Nanobody design against a DUF2093 domain-containing protein

The site on this DUF2093 domain-containing protein from Hyphomicrobiales poses a mixed chemical problem. A helix displays alanine, leucine and methionine between charged residues, while neighbouring loops offer acidic and aromatic side chains and backbone groups. A binder has to cover the nonpolar surface without stranding polar groups. All structures and binding outcomes here come from computation rather than experiment.

Target sequence: MNRHEDNFNGNKAELVYGDGEYHVVRRGSYVLCTVTGERILLEDLRYWHADRQEPYVDAAAALKRELELMASK

Starting nanobody: QVQLQESGGGLVMTGGSLRLSCAVSGRVYSVDVVAWFRQAPGKEREFVSGMLPPNGDTYSADSVKDRFTISRDKTKNTVYLQMNSLKPEDTAVYYCAAFQIRWSNGGTPLIEEDYWGQGTQVTVSS

Modelled complex:
């Protein structure tokens, strides 16, 4: 919890995801999970796919996305 | 190295129920995810339901999430798909699949190995 880093503006952030890191393009407090549509506070963001630029709320969402893409094979 | 055998398919009336079983054998300790897929005639194979690490939380496609339940019996290395309120559109070959997952940096899941059963037919008649 980063109470001295005030992100209460309620705006969606814009990020660029890399391998093991992300960079803030536009400041904000959250991103949206590609799979569930849930808001993910930047402080809670731990799962993403860099090539697809997709953030995920948790490991289960990330895996569901992979399994859905595998299904077409 | 991992073998999957489905059973429990068959003919069932609309509104009926069926339970599919998936026996997992071989190097079962290397399996991170077990999931069910299905393929209807003339359609692409689609994800149905999966049991996901680390807690065994379940995850289902929106079209079945209120009707199908995946579960596991760890003592038998068997995963089940309980299908309730079946509809003609559920008619398909159902596949059990197992996956070994490697997490790259930033929590990106990579499927290292995938294993598939031969499938079991489910036919739902009106």
């Amino acid at each position: 919890m980063n109470r001295h880093e005030d992100n209460f503006n309620g705006n969606k952030a814009e990020l660029v995801y890399g391998d093991g890191e992300y960079h803030v393009v536009r400041r904000g407090s959250y991103v949206l999970c590609t799979v569930t549509g849930e808001r993910i506070l930047l402080e809670d963001l731990r799962y993403w796919h860099a090539d697809r630029q997709e953030p995920y709320v948790d490991a289960a969402a990330a895996l569901k996305r992979e399994l859905e893409l595998m299904a077409s094979k | 190295q991992v073998q999957l055998q489905e059973s429990g398919g068959g003919l069932v009336m609309t509104g009926g129920s069926l339970r599919l079983s998936c026996a997992v054998s071989g190097r079962v300790y290397s399996v991170d995810v077990v999931a069910w897929f299905r393929q209807a005639p003339g359609k692409e194979r689609e994800f149905v339901s999966g049991m996901l690490p680390p807690n065994g939380d379940t995850y289902s496609a929106d079209s079945v999430k209120d009707r199908f339940t995946i579960s596991r019996d760890k003592t038998k290395n068997t995963v089940y798909l309980q299908m309730n309120s079946l509809k003609p559109e559920d008619t398909a070959v159902y596949y059990c699949a197992a996956f070994q997952i490697r997490w790259s940096n930033g929590g990106t899941p990579l499927i290292e190995e995938d294993y598939w059963g031969q499938g079991t037919q489910v036919t739902v008649s009106s």

Numbering is sequential along each chain, with no antibody scheme. Every replacement is made in the nanobody, on the best design so far, called the template. At the start, the framework and CDR2 lie against the target helix spanning A59 to S72, while CDR3 touches both the helix and the loops around D19 and W48.

Trial 1 is G107L in CDR3, and the predicted interaction keeps the strength of the template. The glycine only grazes target R46, Y47 and W48. Leucine rests against R46, while binder F47 loses touch with target E68. Nonpolar bulk here seems to add little, and glycine stays.

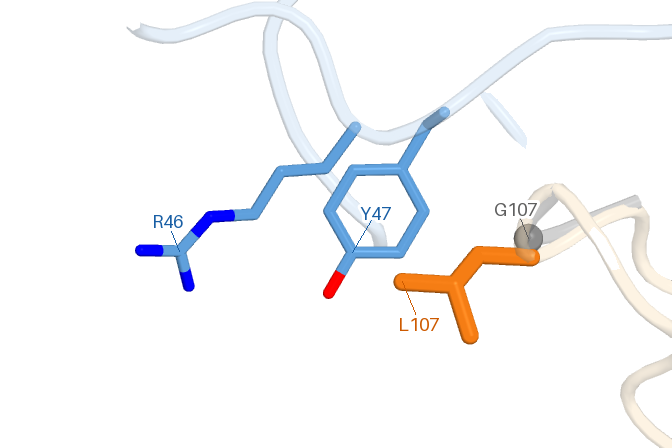
G107L beside target R46 and Y47, with the old side chain gray, the new one orange and target residues blue. The close-ups each come from a single predicted structure, whose polar contacts are dashed; the description keeps to bonds found in a majority of the models.

Trial 2, Y59R in CDR2, improves predicted binding. The tyrosine lies against target A60, A61 and K64. Arginine keeps the A60 contact and forms a salt bridge with target D58, just ahead of the helix. Binder E44, L52 and W116 also gain contacts along the helix. The charge pairing is the likely benefit, and this variant becomes the template.

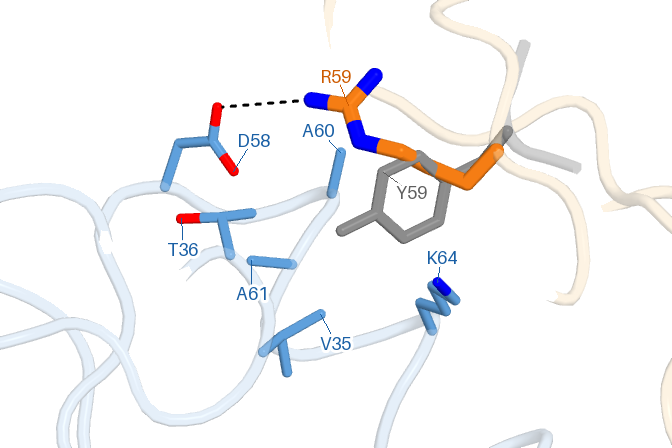
Y59R with target D58, A60, A61 and K64.

Trial 3 makes T108Y in CDR3. Next to the template, the variant is expected to bind about equally well. Threonine hydrogen-bonds to the backbone of target W48 and touches H49. Tyrosine gives up the bond but lies against both residues, so added surface may offset the loss. Threonine is retained.

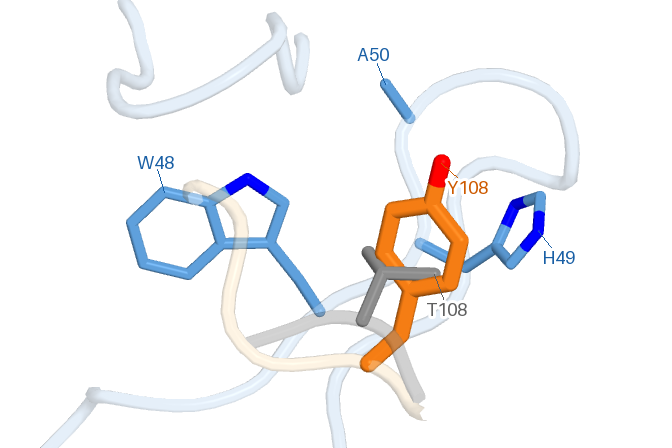
T108Y with target W48, H49 and A50.

Trial 4 is P53F in CDR2, which ranks below the template for predicted binding. Proline sits against target L63, whereas phenylalanine finds no stable partner. Farther away, binder R45 loses its hydrogen bond to the backbone of target A71. Proline restricts backbone geometry and may help shape this loop, and it stays.

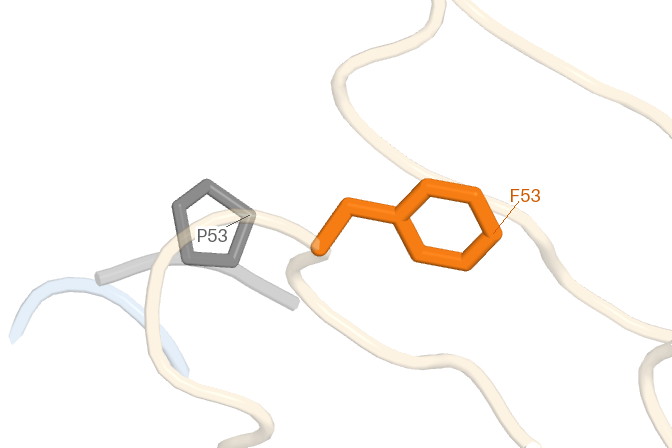
P53F, with the old binder laid onto the new pose and no target residue near enough to draw.

Trial 5 is F99W in CDR3, and the modelled interaction loses a great deal of strength. Phenylalanine covers target L67 and M70. With tryptophan the complex cannot be placed reliably, so there are no new contacts to interpret. The larger ring may simply not fit, and the replacement is dropped.

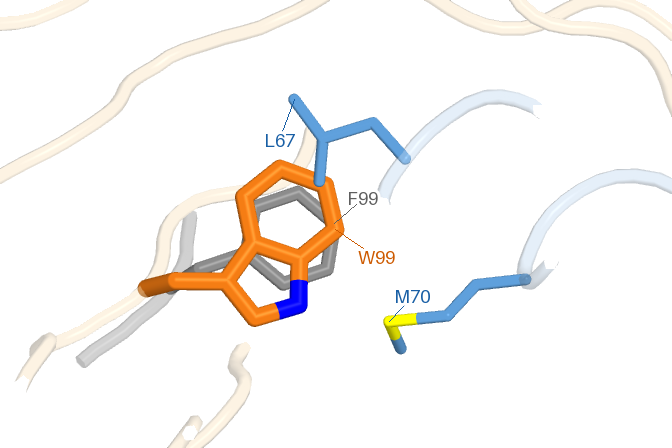
F99W with target L67 and M70.

Trial 6, L52D in CDR2, impairs predicted binding. Leucine contacts target A60 and K64, while aspartate only brushes L63. A carboxylate is costly to remove from water, and this one makes no salt bridge with K64 in compensation. The template is unchanged.

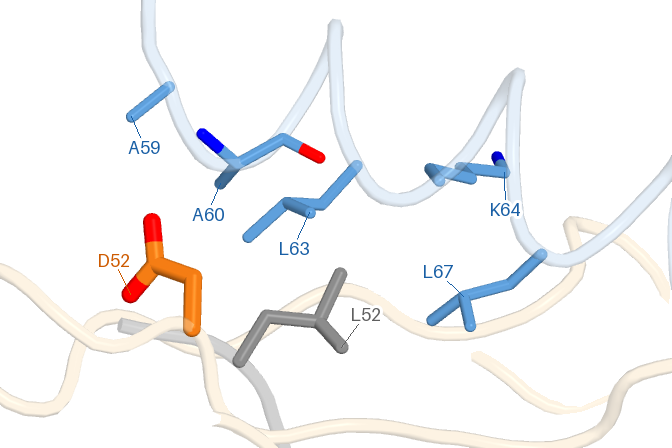
L52D with target A60, L63, K64 and L67.

Trial 7 makes I101W in CDR3, and the variant is predicted to bind worse than the template. Both side chains touch target L63. With tryptophan, however, binder W103 loses L63 and binder G106 loses its backbone hydrogen bond with target W48. The bulky ring probably disturbs the rest of the loop, so isoleucine remains.

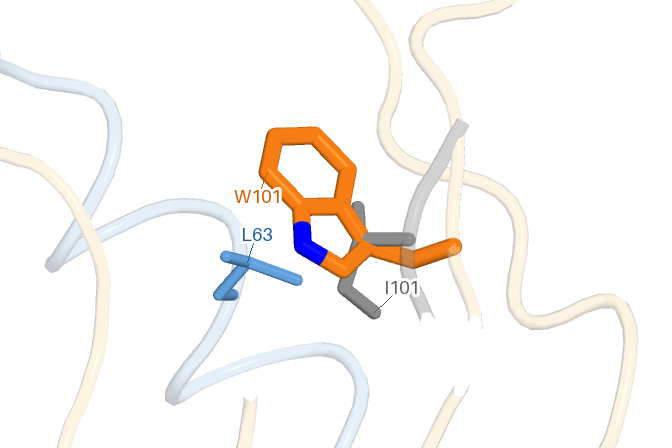
I101W with target L63.

Trial 8 is W103T in CDR3. Benchmarked against the template, it ranks far lower for computed binding. Tryptophan spans target Y47 in the loop and A59, A62 and L63 in the helix. Threonine holds none of them steadily, and binder P109 also loses target E66. The broad indole appears to anchor CDR3 where loop and helix meet, and it is kept.

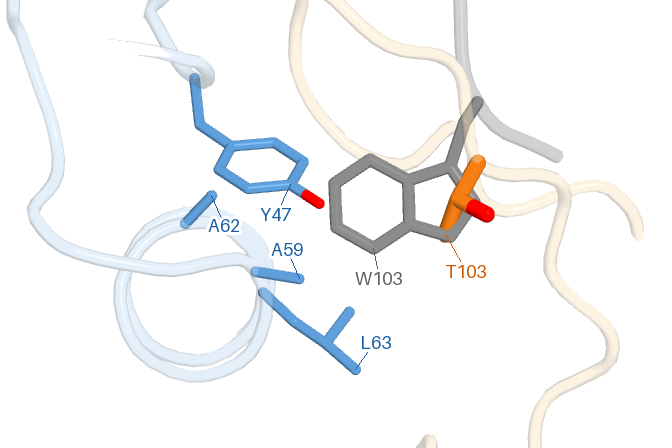
W103T with target Y47, A59, A62 and L63.

Trial 9 is G107R in CDR3, and the predicted interaction gains strength over the template. Where glycine hardly engages the target, arginine lies against G20 and W48 and hydrogen-bonds to the backbone of R46, despite the like charge of that residue. It also takes over from binder G106 the backbone pairing with W48, and binder S104 and N105 gain hydrogen bonds to target D19. Since leucine made little difference here, the benefit probably comes from arginine's reach and hydrogen-bond donors. This variant is the new template.

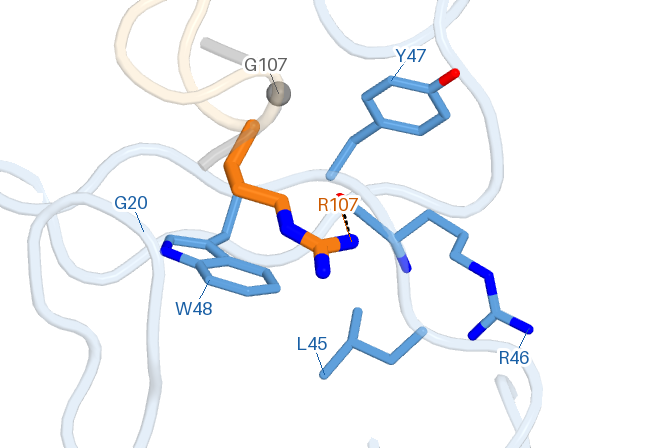
G107R with target G20, R46, Y47 and W48.

Trial 10, I111V in CDR3, leaves predicted binding about where it was. Isoleucine touches target E66 and M70, and the shorter valine keeps only M70. The E66 contact therefore seems dispensable, though the template keeps isoleucine.

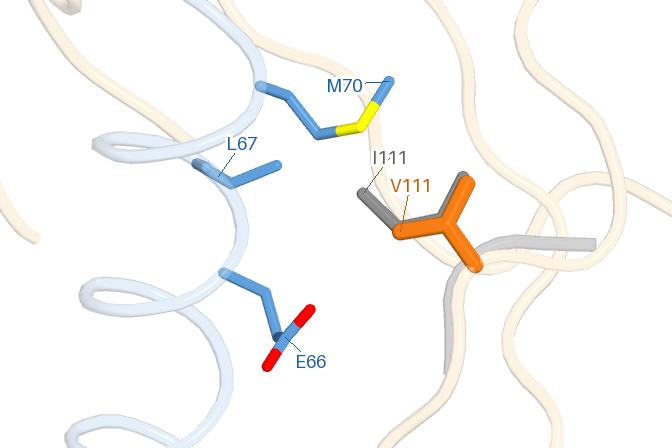
I111V with target E66, L67 and M70.

Trial 11 makes N105F in CDR3. Compared with the template, the variant is expected to bind worse. Asparagine hydrogen-bonds to both the side chain and the backbone of target D19. Phenylalanine still lies against D19 and G20 but cannot make those bonds, and the bond from binder S104 to D19 goes too. This acidic loop appears to need polar partners, so asparagine stays.

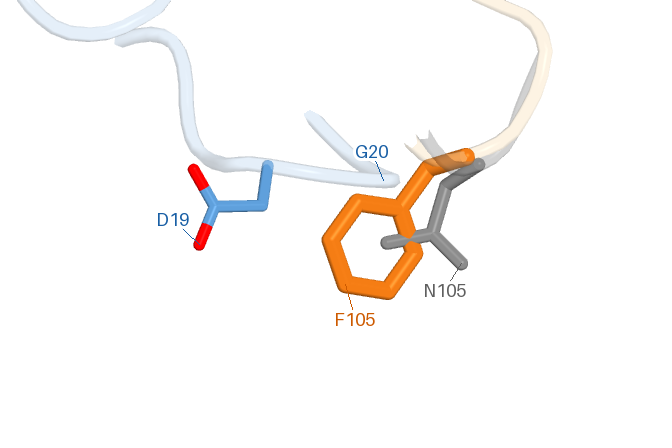
N105F with target D19 and G20.

Trial 12 is L52F in CDR2, which ranks above the template for predicted binding. Leucine in this template contacts target A60, L63 and K64. Phenylalanine keeps these and extends to L67, while binder F37 gains target M70 and binder R59 gains A61. The ring likely covers the nonpolar face of the helix more fully. It is carried forward, even though binder D57 now sits near the like charge of target D58.

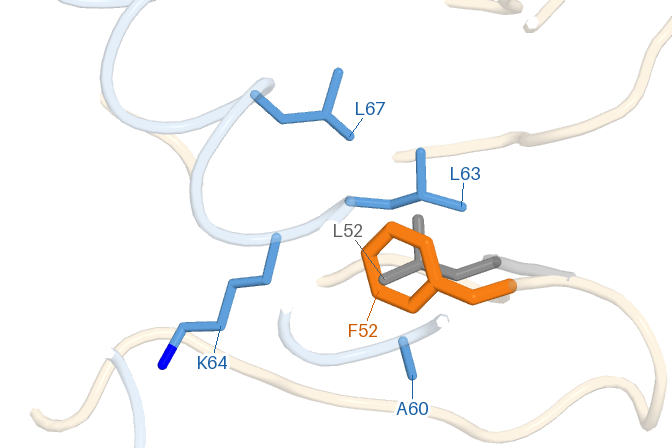
L52F with target A60, L63, K64 and L67.

Trial 13 is the reversion R59Y in CDR2, and the modelled interaction loses strength against the template. Tyrosine keeps arginine's contacts with target A60, A61 and K64 and adds T36, but the salt bridge with D58 disappears. So does a hydrogen bond from the backbone of binder S60 to target K64. As in trial 2, charge pairing seems worth more than aromatic contact here, and arginine is retained.

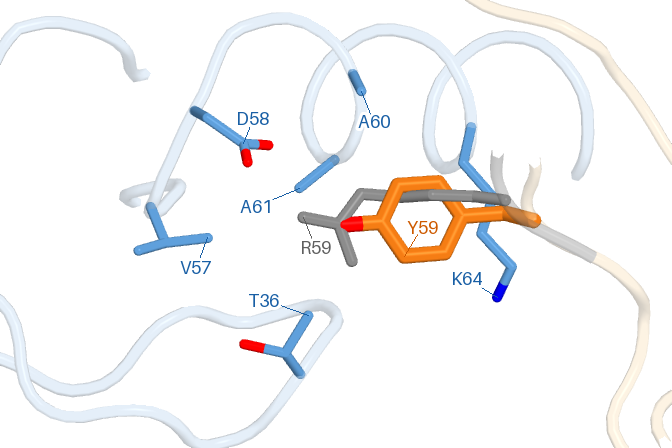
R59Y with target T36, D58, A60, A61 and K64.

Trial 14, V33W in CDR1, severely impairs predicted binding. Valine only skims target L63 and L67, whereas tryptophan presses against both. The contacts do not explain the drop, although crowding is a possibility. Valine stays.

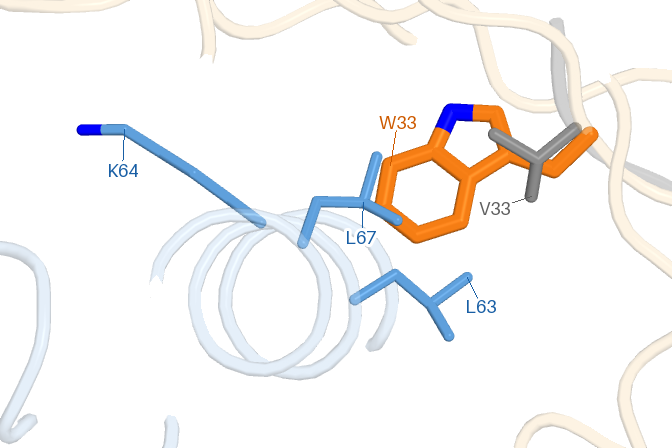
V33W with target L63, K64 and L67.

Trial 15 makes F52S in CDR2, and the variant is predicted to bind worse than the template. Serine keeps none of phenylalanine's contacts with target A60, L63, K64 and L67, and binder P53 loses L63 as well. A new salt bridge between binder D62 and target K64 does not make up the difference. Together with the aspartate result, this suggests that the position needs a sizeable hydrophobe, and phenylalanine remains.

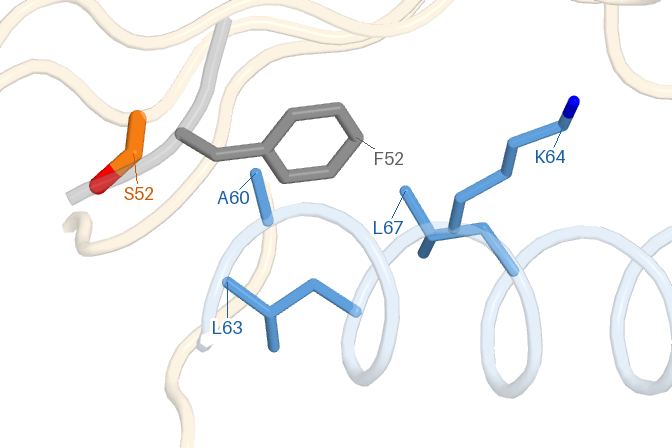
F52S with target A60, L63, K64 and L67.

Trial 16 is D57E in CDR2, which ranks about level with the template for computed binding. Glutamate adds a contact with target A60 but, like aspartate, sits near target D58. Both are acidic, so the trial does not show whether that like charge carries a cost. Aspartate is kept.

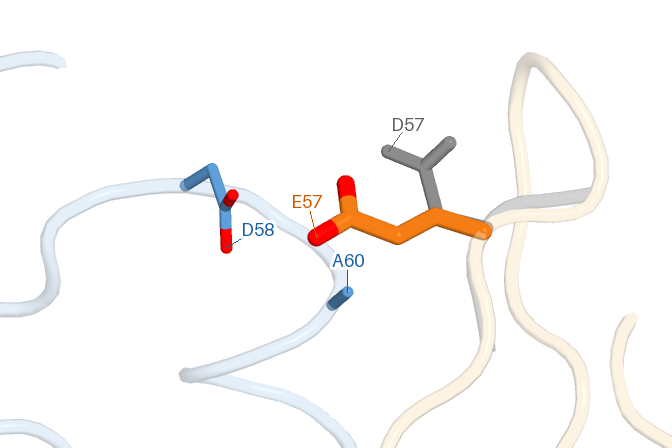
D57E with target D58 and A60.

Trial 17 is I111F in CDR3, and the predicted interaction becomes far weaker than the template's. Isoleucine here touches only target M70. Phenylalanine adds E66 and L67, but binder F37 and W116 both lose M70. Given that valine is tolerated, the ring probably displaces its neighbours from a tight space, and it is not adopted.

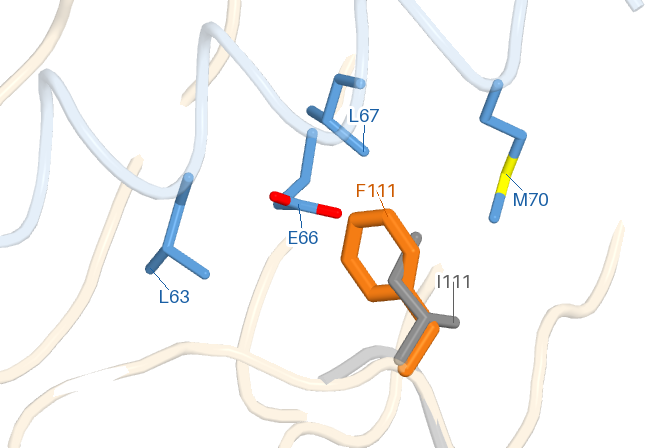
I111F with target L63, E66, L67 and M70.

The best design overall is the one from trial 12, carrying L52F, Y59R and G107R. It ranks far above the starting nanobody for predicted binding, and its interface is modelled with confidence.

Final nanobody: QVQLQESGGGLVMTGGSLRLSCAVSGRVYSVDVVAWFRQAPGKEREFVSGMFPPNGDTRSADSVKDRFTISRDKTKNTVYLQMNSLKPEDTAVYYCAAFQIRWSNGRTPLIEEDYWGQGTQVTVSS

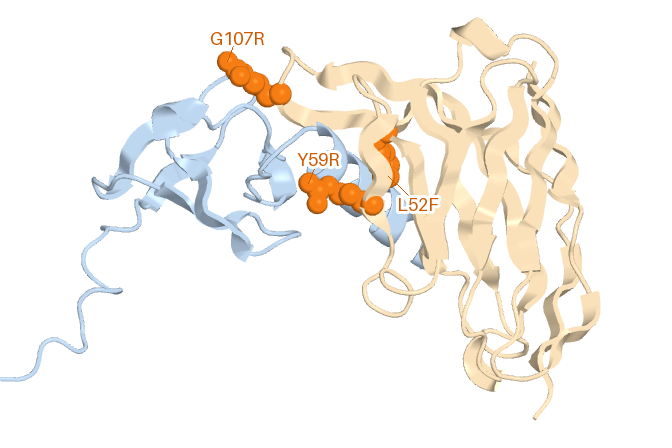
The whole final complex, with the target pale blue, the binder pale orange and side chains that differ from the start as orange spheres.

The predictions favor a closely fitted hydrophobic cover over target L63, L67 and M70. Binder F52 and F99 supply aromatic rings, supported by framework F37 and F47, which these trials leave untested. Binder W103 appears to be a key anchor between target Y47 and the helix. Around these rings, compact side chains are preferred: V33, P53, I101, and isoleucine or valine at 111.

At the edges, the predictions favor specific polar partners: binder R59 for target D58, binder R107 for the backbone of the R46 to W48 loop, and a hydrogen-bonding side chain such as binder N105 for target D19. Binder positions 57 and 108 tolerate the alternatives tried. The changes to avoid are larger aromatics at 33, 53, 99, 101 or 111, small polar residues at 52 or 103, and rings that remove the salt bridge at 59 or the hydrogen bonds at 105.